Interviewer: This site on a Deinococcus DUF3349 domain-containing protein mixes charged, polar and aromatic side chains, mostly on helices. How does a binder cover the greasy parts without stranding charges away from water? We have a 75-residue minibinder to work with.

Target: MTDPSTDALPDELKNGAQWLRHVFPDGIPEQQYHALLAVLDPEFSDRQLARLIAHVTGRDYAYVLNDLYRIQATLPADLDLEPVRQHLNNQGFPDALDADGSHAKSSLQHPHHGRDR

Starting binder: MEEEILEELRKSPYWEKYRFALIEWLKYYGIPVDEENSDDKVISAFYKLPPKIRELVLRTMEKLKEEFEEEEKEQ

Co-folded model of the target and the binder:
Amino acid sequence: MTDPSTDALPDELKNGAQWLRHVFPDGIPEQQYHALLAVLDPEFSDRQLARLIAHVTGRDYAYVLNDLYRIQATLPADLDLEPVRQHLNNQGFPDALDADGSHAKSSLQHPHHGRDR
Amino acid sequence: MEEEILEELRKSPYWEKYRFALIEWLKYYGIPVDEENSDDKVISAFYKLPPKIRELVLRTMEKLKEEFEEEEKEQ
Repeated sequence: MTDPSTDALPDELKNGAQWLRHVFPDGIPEQQYHALLAVLDPEFSDRQLARLIAHVTGRDYAYVLNDLYRIQATLPADLDLEPVRQHLNNQGFPDALDADGSHAKSSLQHPHHGRDR
Repeated sequence: MEEEILEELRKSPYWEKYRFALIEWLKYYGIPVDEENSDDKVISAFYKLPPKIRELVLRTMEKLKEEFEEEEKEQ
């Protein structure tokens, strides 16, 4: 007997979706949505992130992808990432995103601190 | 060439999705438009964006076009 709720996602996204629902049990606040995309961007490909956020939020995949491309292109100066970043860090970001290590490149790579991103 | 791309988008059966995305870009940059505005007003407002941003918006529309075409294949 298994929980079927996350079986529809590719394996590399199942841990992330479950973790995001844990981090945001009442849903992702609309005011933090764009900052969340920016903070998560280094950990996923564009399609992976858009699919993940669409799944968790119920937003249309293409609209999430549009939002992601806009943030990547504009690097909005007034977008404050720190509250979202601290919230995620308190929940084990980024290591918590990839319990099997297939996506996260943080501690397993031992990079200087991700400057090549 | 921007005019040609926008004309292609306006003729698309997905124009309403492109229009929604375009309006979101315009709102992000503080240009006052919404879905009540005419298509011509939305397109006119697009040209108020800086040229670099206009290029990025159109590249995003091309990526959205690819996603809509993928959805048709899966149906």

Designer: Every structure and effect here is computed by comparing modelled interfaces, not measured. Substitutions are always in the binder, and each mutant is compared with the parent sequence, the best design so far.

Interviewer: The starting binder has no reliable pose, so its contacts are unknown. Is predicted binding preserved, improved or reduced by Y29R, in helix 2?

Designer: Reduced. The mutant has no reliable pose either, so contacts cannot explain why.

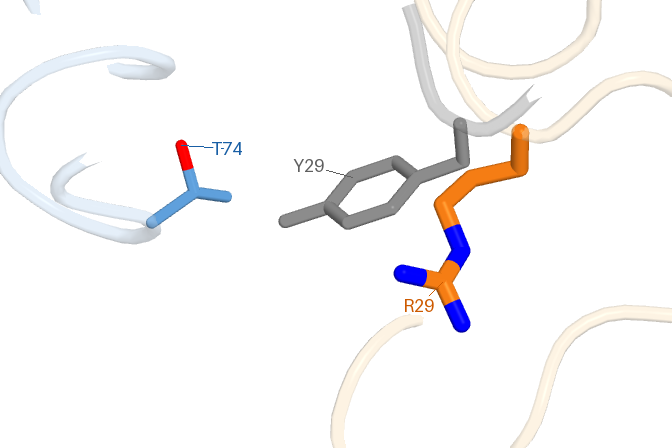
Y29R near target T74, with the old side chain gray, the new one orange and target residues blue. Throughout, dashed lines are the polar contacts of just the one model drawn; the description keeps to bonds found in a majority of the models.

Interviewer: Is F68L, in helix 4, a predicted gain-of-affinity substitution?

Designer: Yes, a large one. A confident pose appears, with L68 against target Y61 and A62. Leucine may fit where the bigger, rigid ring cannot. This becomes the parent sequence.

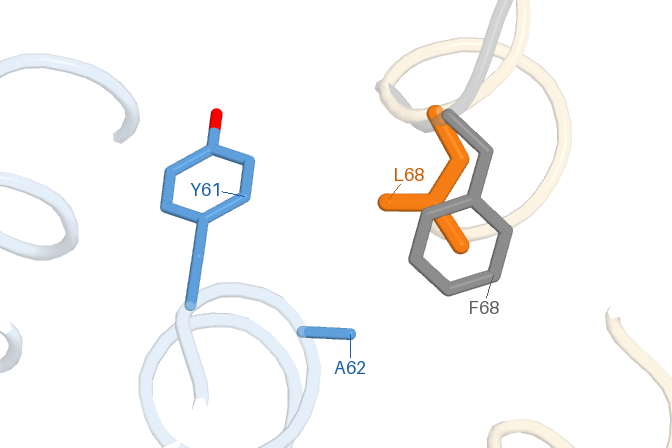
F68L beside target Y61 and A62, with the old binder overlaid on the new pose.

Interviewer: In helix 4, L56 rests on target A73 and K63 on target Y69. Should L56W with K63W bind worse than the parent sequence?

Designer: Yes, far worse by prediction. Both tryptophans keep those partners, but binder W25 loses target T74 and binder L68 loses target Y61. The added bulk may shift the helices.

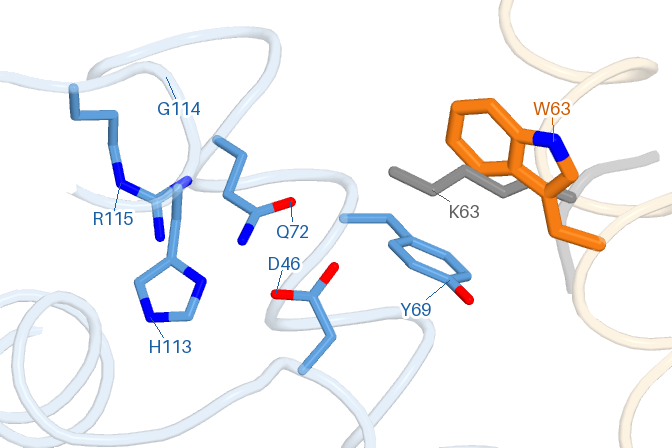
K63W amid target D46, Y69, Q72, H113, G114 and R115.

Interviewer: F20 contacts target Y63, Y29 grazes target T74, and L64 covers target A62 and L65. Would I regret ordering F20Y, Y29L and L64R together?

Designer: Probably; predicted binding falls sharply, and no dependable pose remains. Charge on the nonpolar patch under L64 is a plausible cause, though it isn't isolated.

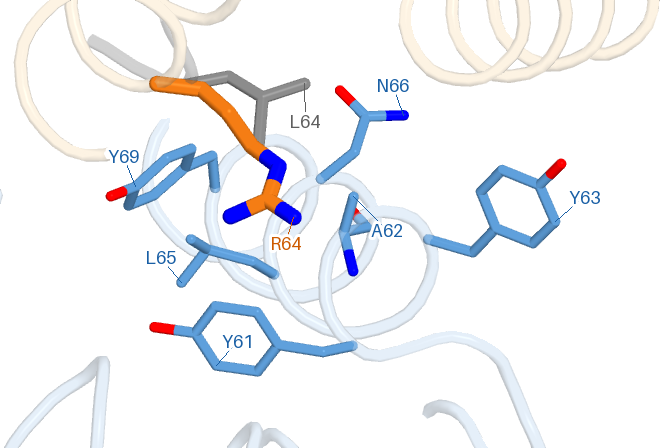
L64R overlaid on the parent's pose, near target Y61, A62, Y63, L65, N66 and Y69.

Interviewer: K17, in helix 2, forms a salt bridge with target D60 and lies against target A62 and Y63. What does K17A do to predicted binding?

Designer: It greatly reduces it. Alanine only brushes target A62. Lysine apparently does two jobs, pairing its charge while its long carbon chain packs.

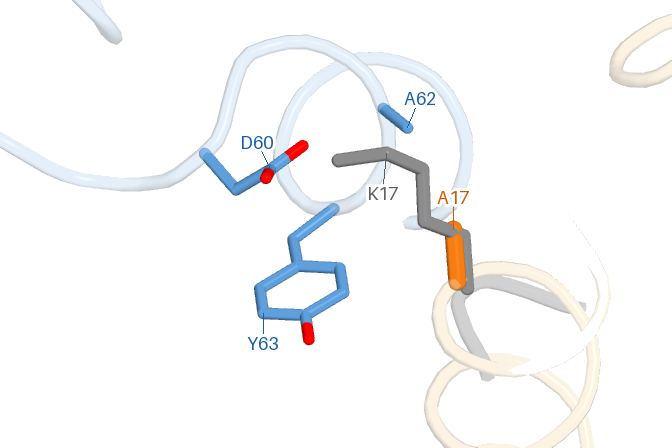
K17A beside target D60, A62 and Y63.

Interviewer: Besides that lysine, E24 lightly touches target N66 and R70, and E70 skims target R47. Do K17E, E24R and E70K together gain affinity?

Designer: No, predicted affinity drops steeply and the pose becomes uncertain. Each reversal puts like charges near each other, at target D60, R70 and R47 respectively, so any could contribute.

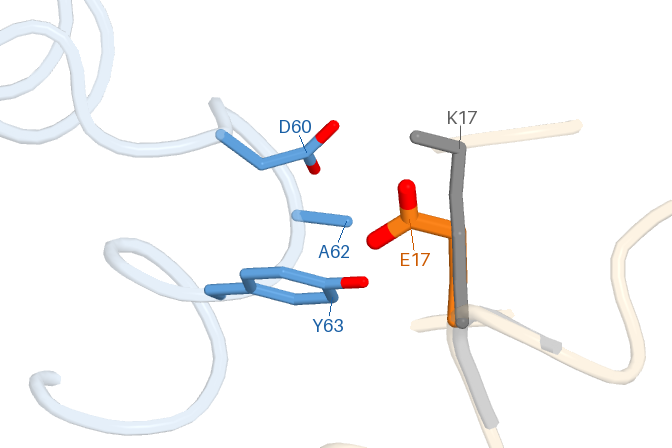
K17E overlaid on the parent's pose, near target D60, A62 and Y63.

Interviewer: Should F20L with E24I, replacing the ring on target Y63 and the glutamate near target N66 and R70, bind worse?

Designer: Yes, it is predicted to. L20 still meets target Y63, while I24 grazes target N66, D67 and R70. Leucine may cover tyrosine less well, or isoleucine may suit those polar neighbours poorly.

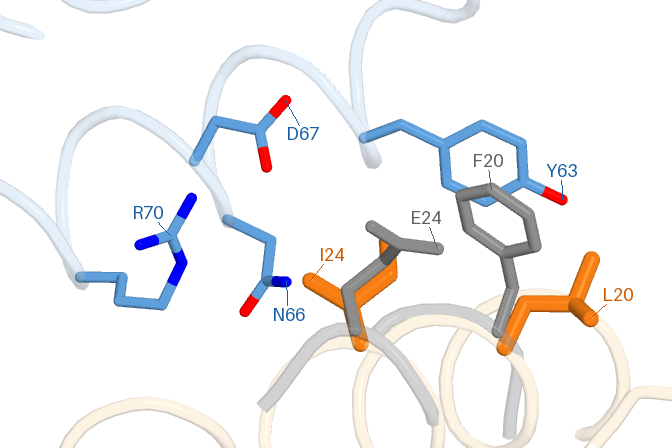
E24I and F20L beside target Y63, N66, D67 and R70.

Interviewer: A21 sits against target N66, with a backbone hydrogen bond to it. Would I regret A21K combined with K63A, at the lysine on target Y69?

Designer: Probably; expected binding is much worse, with no trustworthy pose. Lysine may crowd position 21, while alanine probably leaves target Y69 less covered.

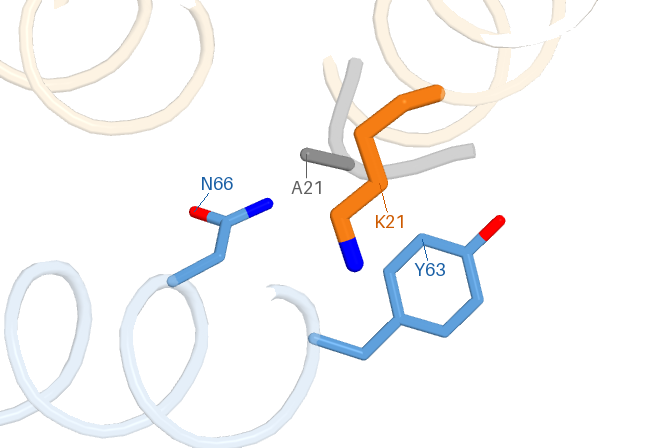
A21K near target Y63 and N66.

Interviewer: Does A21Y alone, at that contact with target N66, preserve, improve or reduce binding?

Designer: It reduces predicted binding severely, and the pose is again unresolved. The helices probably approach too closely here to admit a ring.

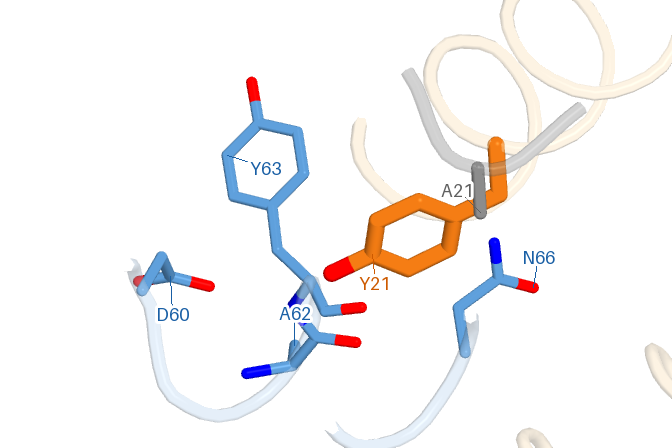
A21Y near target D60, A62, Y63 and N66.

Interviewer: K17 pairs with target D60, and L64 covers target A62 and L65. Is K17L with L64A a gain in affinity?

Designer: No, predicted affinity falls. L17 keeps target A62 and Y63 but cannot form the salt bridge. A64 meets target N66 and Y69 instead. Binder L68 and E71 gain contacts, but W25 and Y28 lose hydrogen bonds, suggesting that the binder settles differently.

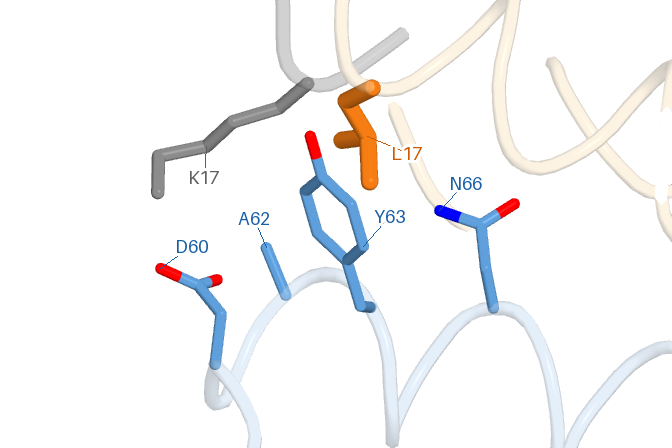
K17L beside target D60, A62, Y63 and N66.

Interviewer: E74 forms a salt bridge with target R47. Should E74Q bind worse when joined by L64Y, at the leucine over target A62 and L65?

Designer: Yes, the prediction is worse. Y64 adds target N66 and Y69 and hydrogen-bonds to the backbone of target A62. However, Q74 has no stable partner, and binder L68 loses target Y61. Those losses may outweigh the extra contacts.

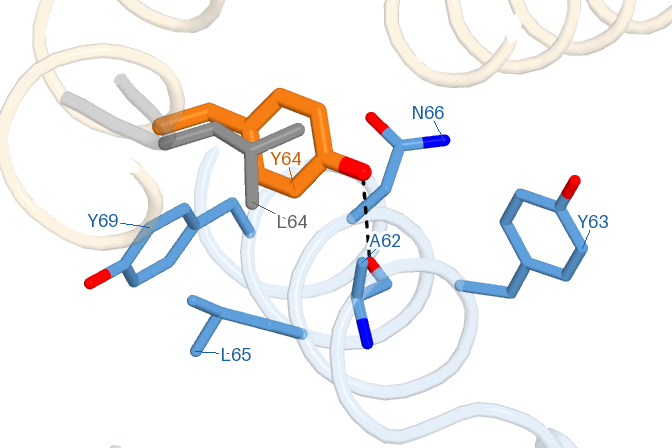
L64Y among target A62, Y63, L65, N66 and Y69.

Interviewer: Would I regret E24D, L56V and L64K, changing the residues at target N66 and R70, at A73, and at A62 and L65, respectively?

Designer: Probably; modelled binding is far poorer, without a credible pose. As with arginine, charge at position 64 is suspect, though the two shortened side chains could also matter.

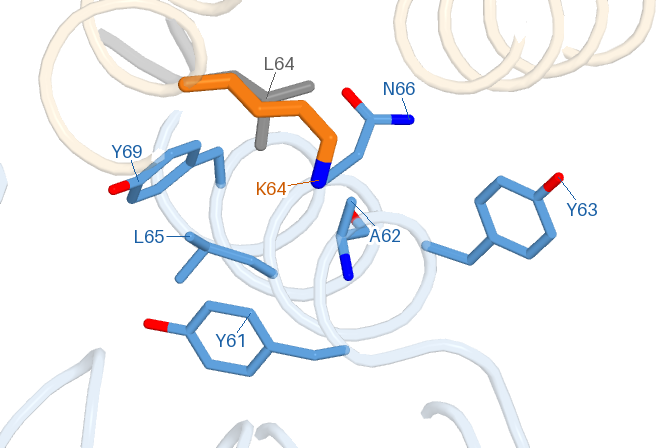
L64K overlaid on the parent's pose, near target Y61, A62, Y63, L65, N66 and Y69.

Interviewer: F20 and K63 lie on target Y63 and Y69, respectively. How does binding respond to F20P with K63R?

Designer: It is predicted to fall heavily. Both tyrosine contacts persist, and R63 adds a salt bridge to target D46 and a hydrogen bond to target Q72. The contacts don't explain the loss, but proline may distort helix 2.

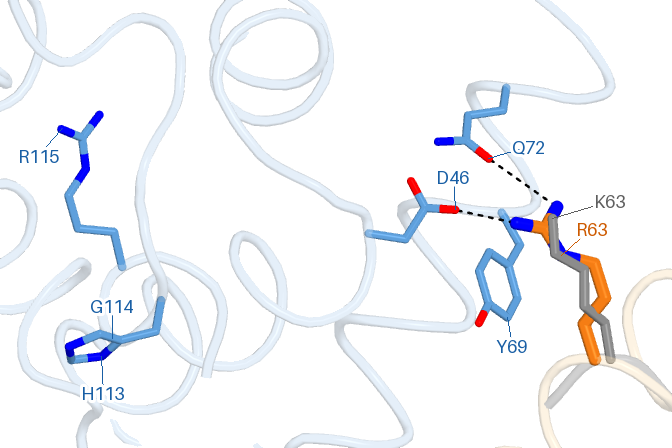
K63R amid target D46, Y69, Q72, H113, G114 and R115.

Interviewer: Y28 lies across target R70 and T74, hydrogen-bonding to the latter. Does affinity rise with Y28H plus F20L and E24N, at the positions facing target Y63, N66 and R70?

Designer: No, it is predicted to drop a long way. H28 keeps only target R70, L20 has no lasting contact, and N24 meets target Y63. Shrinking both aromatic residues probably thins helix 2's packing.

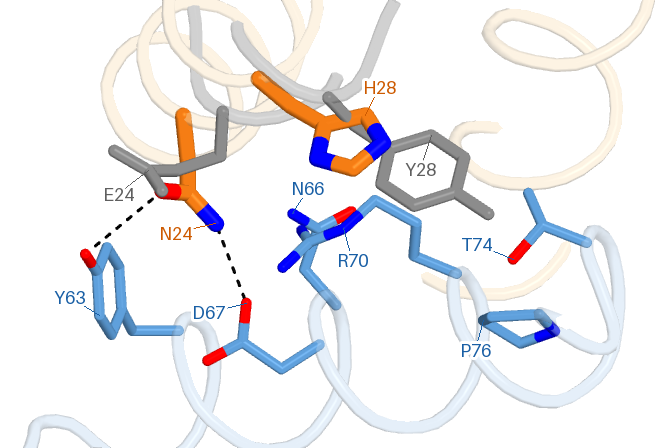
Y28H and E24N near target Y63, N66, D67, R70, T74 and P76.

Interviewer: Again, F20 rests on target Y63 and E24 skims target N66 and R70. Should F20Y with E24S bind worse?

Designer: No, it should bind better, by prediction. Y20 keeps target Y63 and S24 hydrogen-bonds to target R70, although binder K17 loses target Y63. Retaining a ring beside a compact polar residue may suit this surface, but their contributions aren't separated. This is the new parent sequence.

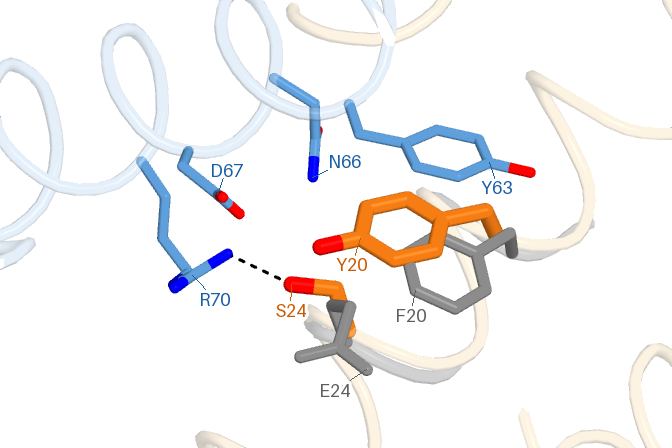
E24S and F20Y beside target Y63, N66, D67 and R70.

Interviewer: E16 brushes target Y63, Y28 spans target R70 and T74, and V42, in helix 3, has no regular partner. Would I regret E16F, Y28D and V42L?

Designer: Probably; predicted binding weakens. F16 and L42 add no contacts, while D28 trades the ring's interactions for a salt bridge to target R70. Binder Y20 and S24 gain hydrogen bonds, but W25 loses one and E74 loses its salt bridge. An exposed charge pair may not replace the ring.

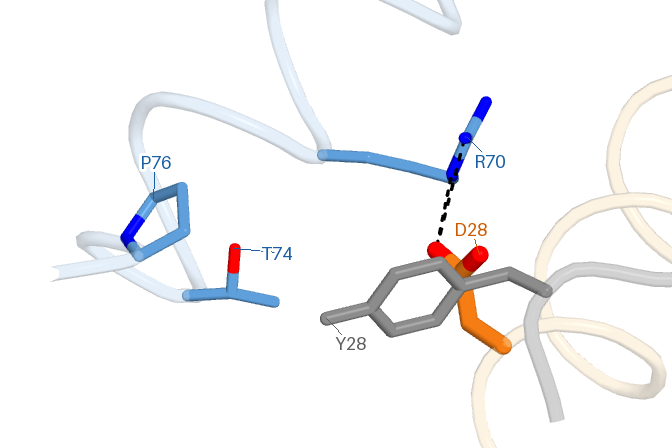
Y28D near target R70, T74 and P76.

Interviewer: A21 contacts target N66, E55 has no consistent partner, and E67 pairs with target R47 while touching target L65. What follows from A21G, E55K and E67V?

Designer: Predicted binding improves. G21 just grazes target N66, K55 stays unengaged, and V67 nestles against target R47 and L65. Binder K17 packs more widely and Y20 hydrogen-bonds to target D67, though W25 and Y28 lose hydrogen bonds and L68 loses target Y61. Valine may suit the target's leucine, and glycine may allow a closer approach; neither is isolated. All three enter the parent sequence.

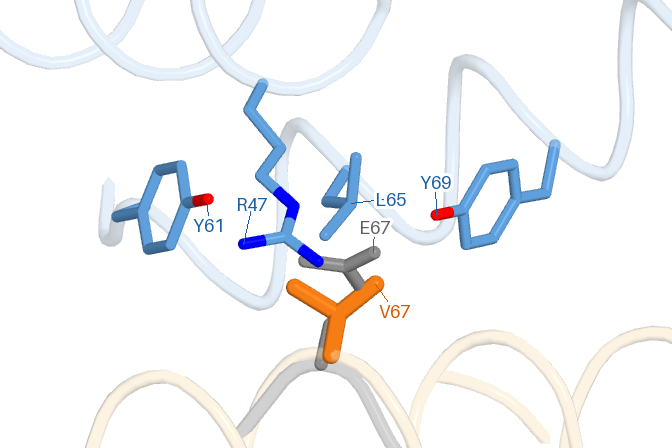
E67V among target R47, Y61, L65 and Y69.

Interviewer: L56 and L68 rest on target A73 and A62, respectively. Is L56N with L68D a gain in affinity?

Designer: No, it is a large predicted loss. Neither new residue holds a contact, and binder E71 loses its salt bridge to target R47. Alanine methyl groups offer polar side chains little in exchange for shedding water.

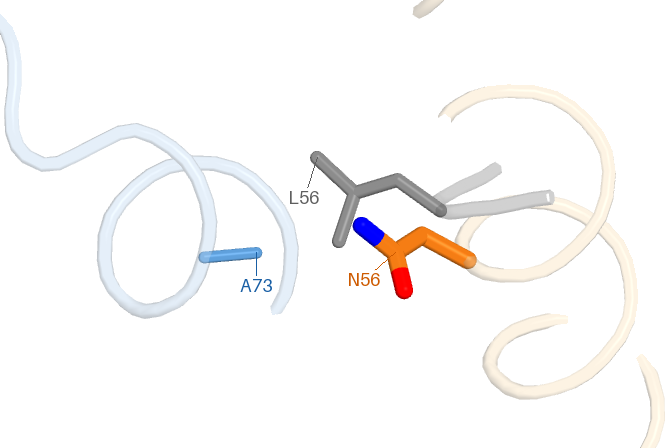
L56N near target A73.

Interviewer: Y28 covers target R70 and T74. E70 pairs with target R47, while E71 pairs with target R47 and R51 and hydrogen-bonds to target Y61. Should Y28A, E70Y and E71Q bind worse?

Designer: Yes, the model favors the parent sequence. A28 scarcely reaches target R70, Y70 disengages, and Q71 retains only target R47, through packing and a hydrogen bond. Binder L56 and V67 also lose contacts. Lost charge pairing and the missing ring could both contribute.

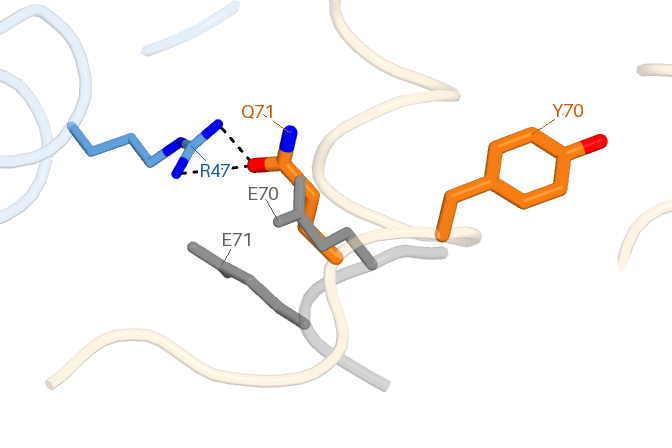
E71Q and E70Y near target R47, with the old binder overlaid on the new pose.

Interviewer: Which design comes out best?

Designer: The one carrying F68L, F20Y, E24S, A21G, E55K and E67V. It has a confident modelled interface and is predicted to bind far better than the start.

Final binder: MEEEILEELRKSPYWEKYRYGLISWLKYYGIPVDEENSDDKVISAFYKLPPKIRKLVLRTMEKLKEVLEEEEKEQ

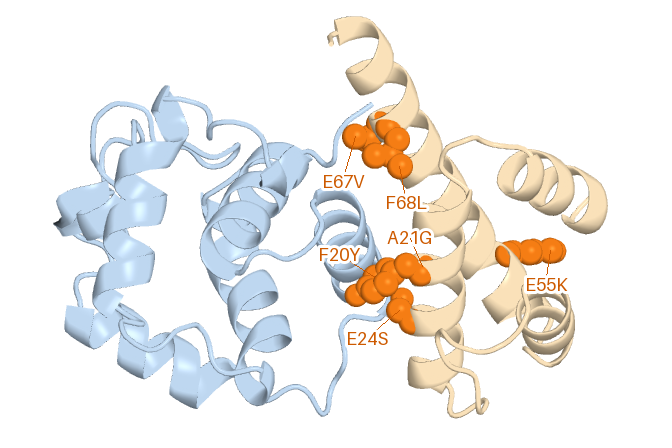
The final complex, with the target pale blue, the binder pale orange and side chains differing from the start as orange spheres.

Interviewer: So what does this target want?

Designer: On binder helix 2, the predictions favor lysine at 17 for target D60 and a very small residue at 21. They favor tyrosine at 20 for target Y63 and D67, and serine at 24, which now hydrogen-bonds to target N66. Aromatic W25 and Y28 cover target R70 and T74.

On helix 4, they favor medium-sized nonpolar residues: L56 on target A73, L64 and V67 on target L65, and L68 on target A62. Binder T60 and K63 lie on target Y69, while E70 and E71 supply negative charge for the target's R47 and R51 patch.

They disfavor bulk at 21, phenylalanine at 68 and removal of the lysine at 17. Less certainly, because those substitutions come in combinations, they disfavor charge at 64 or 68, proline at 20, smaller residues at 28 and neutralizing the acidic end of helix 4.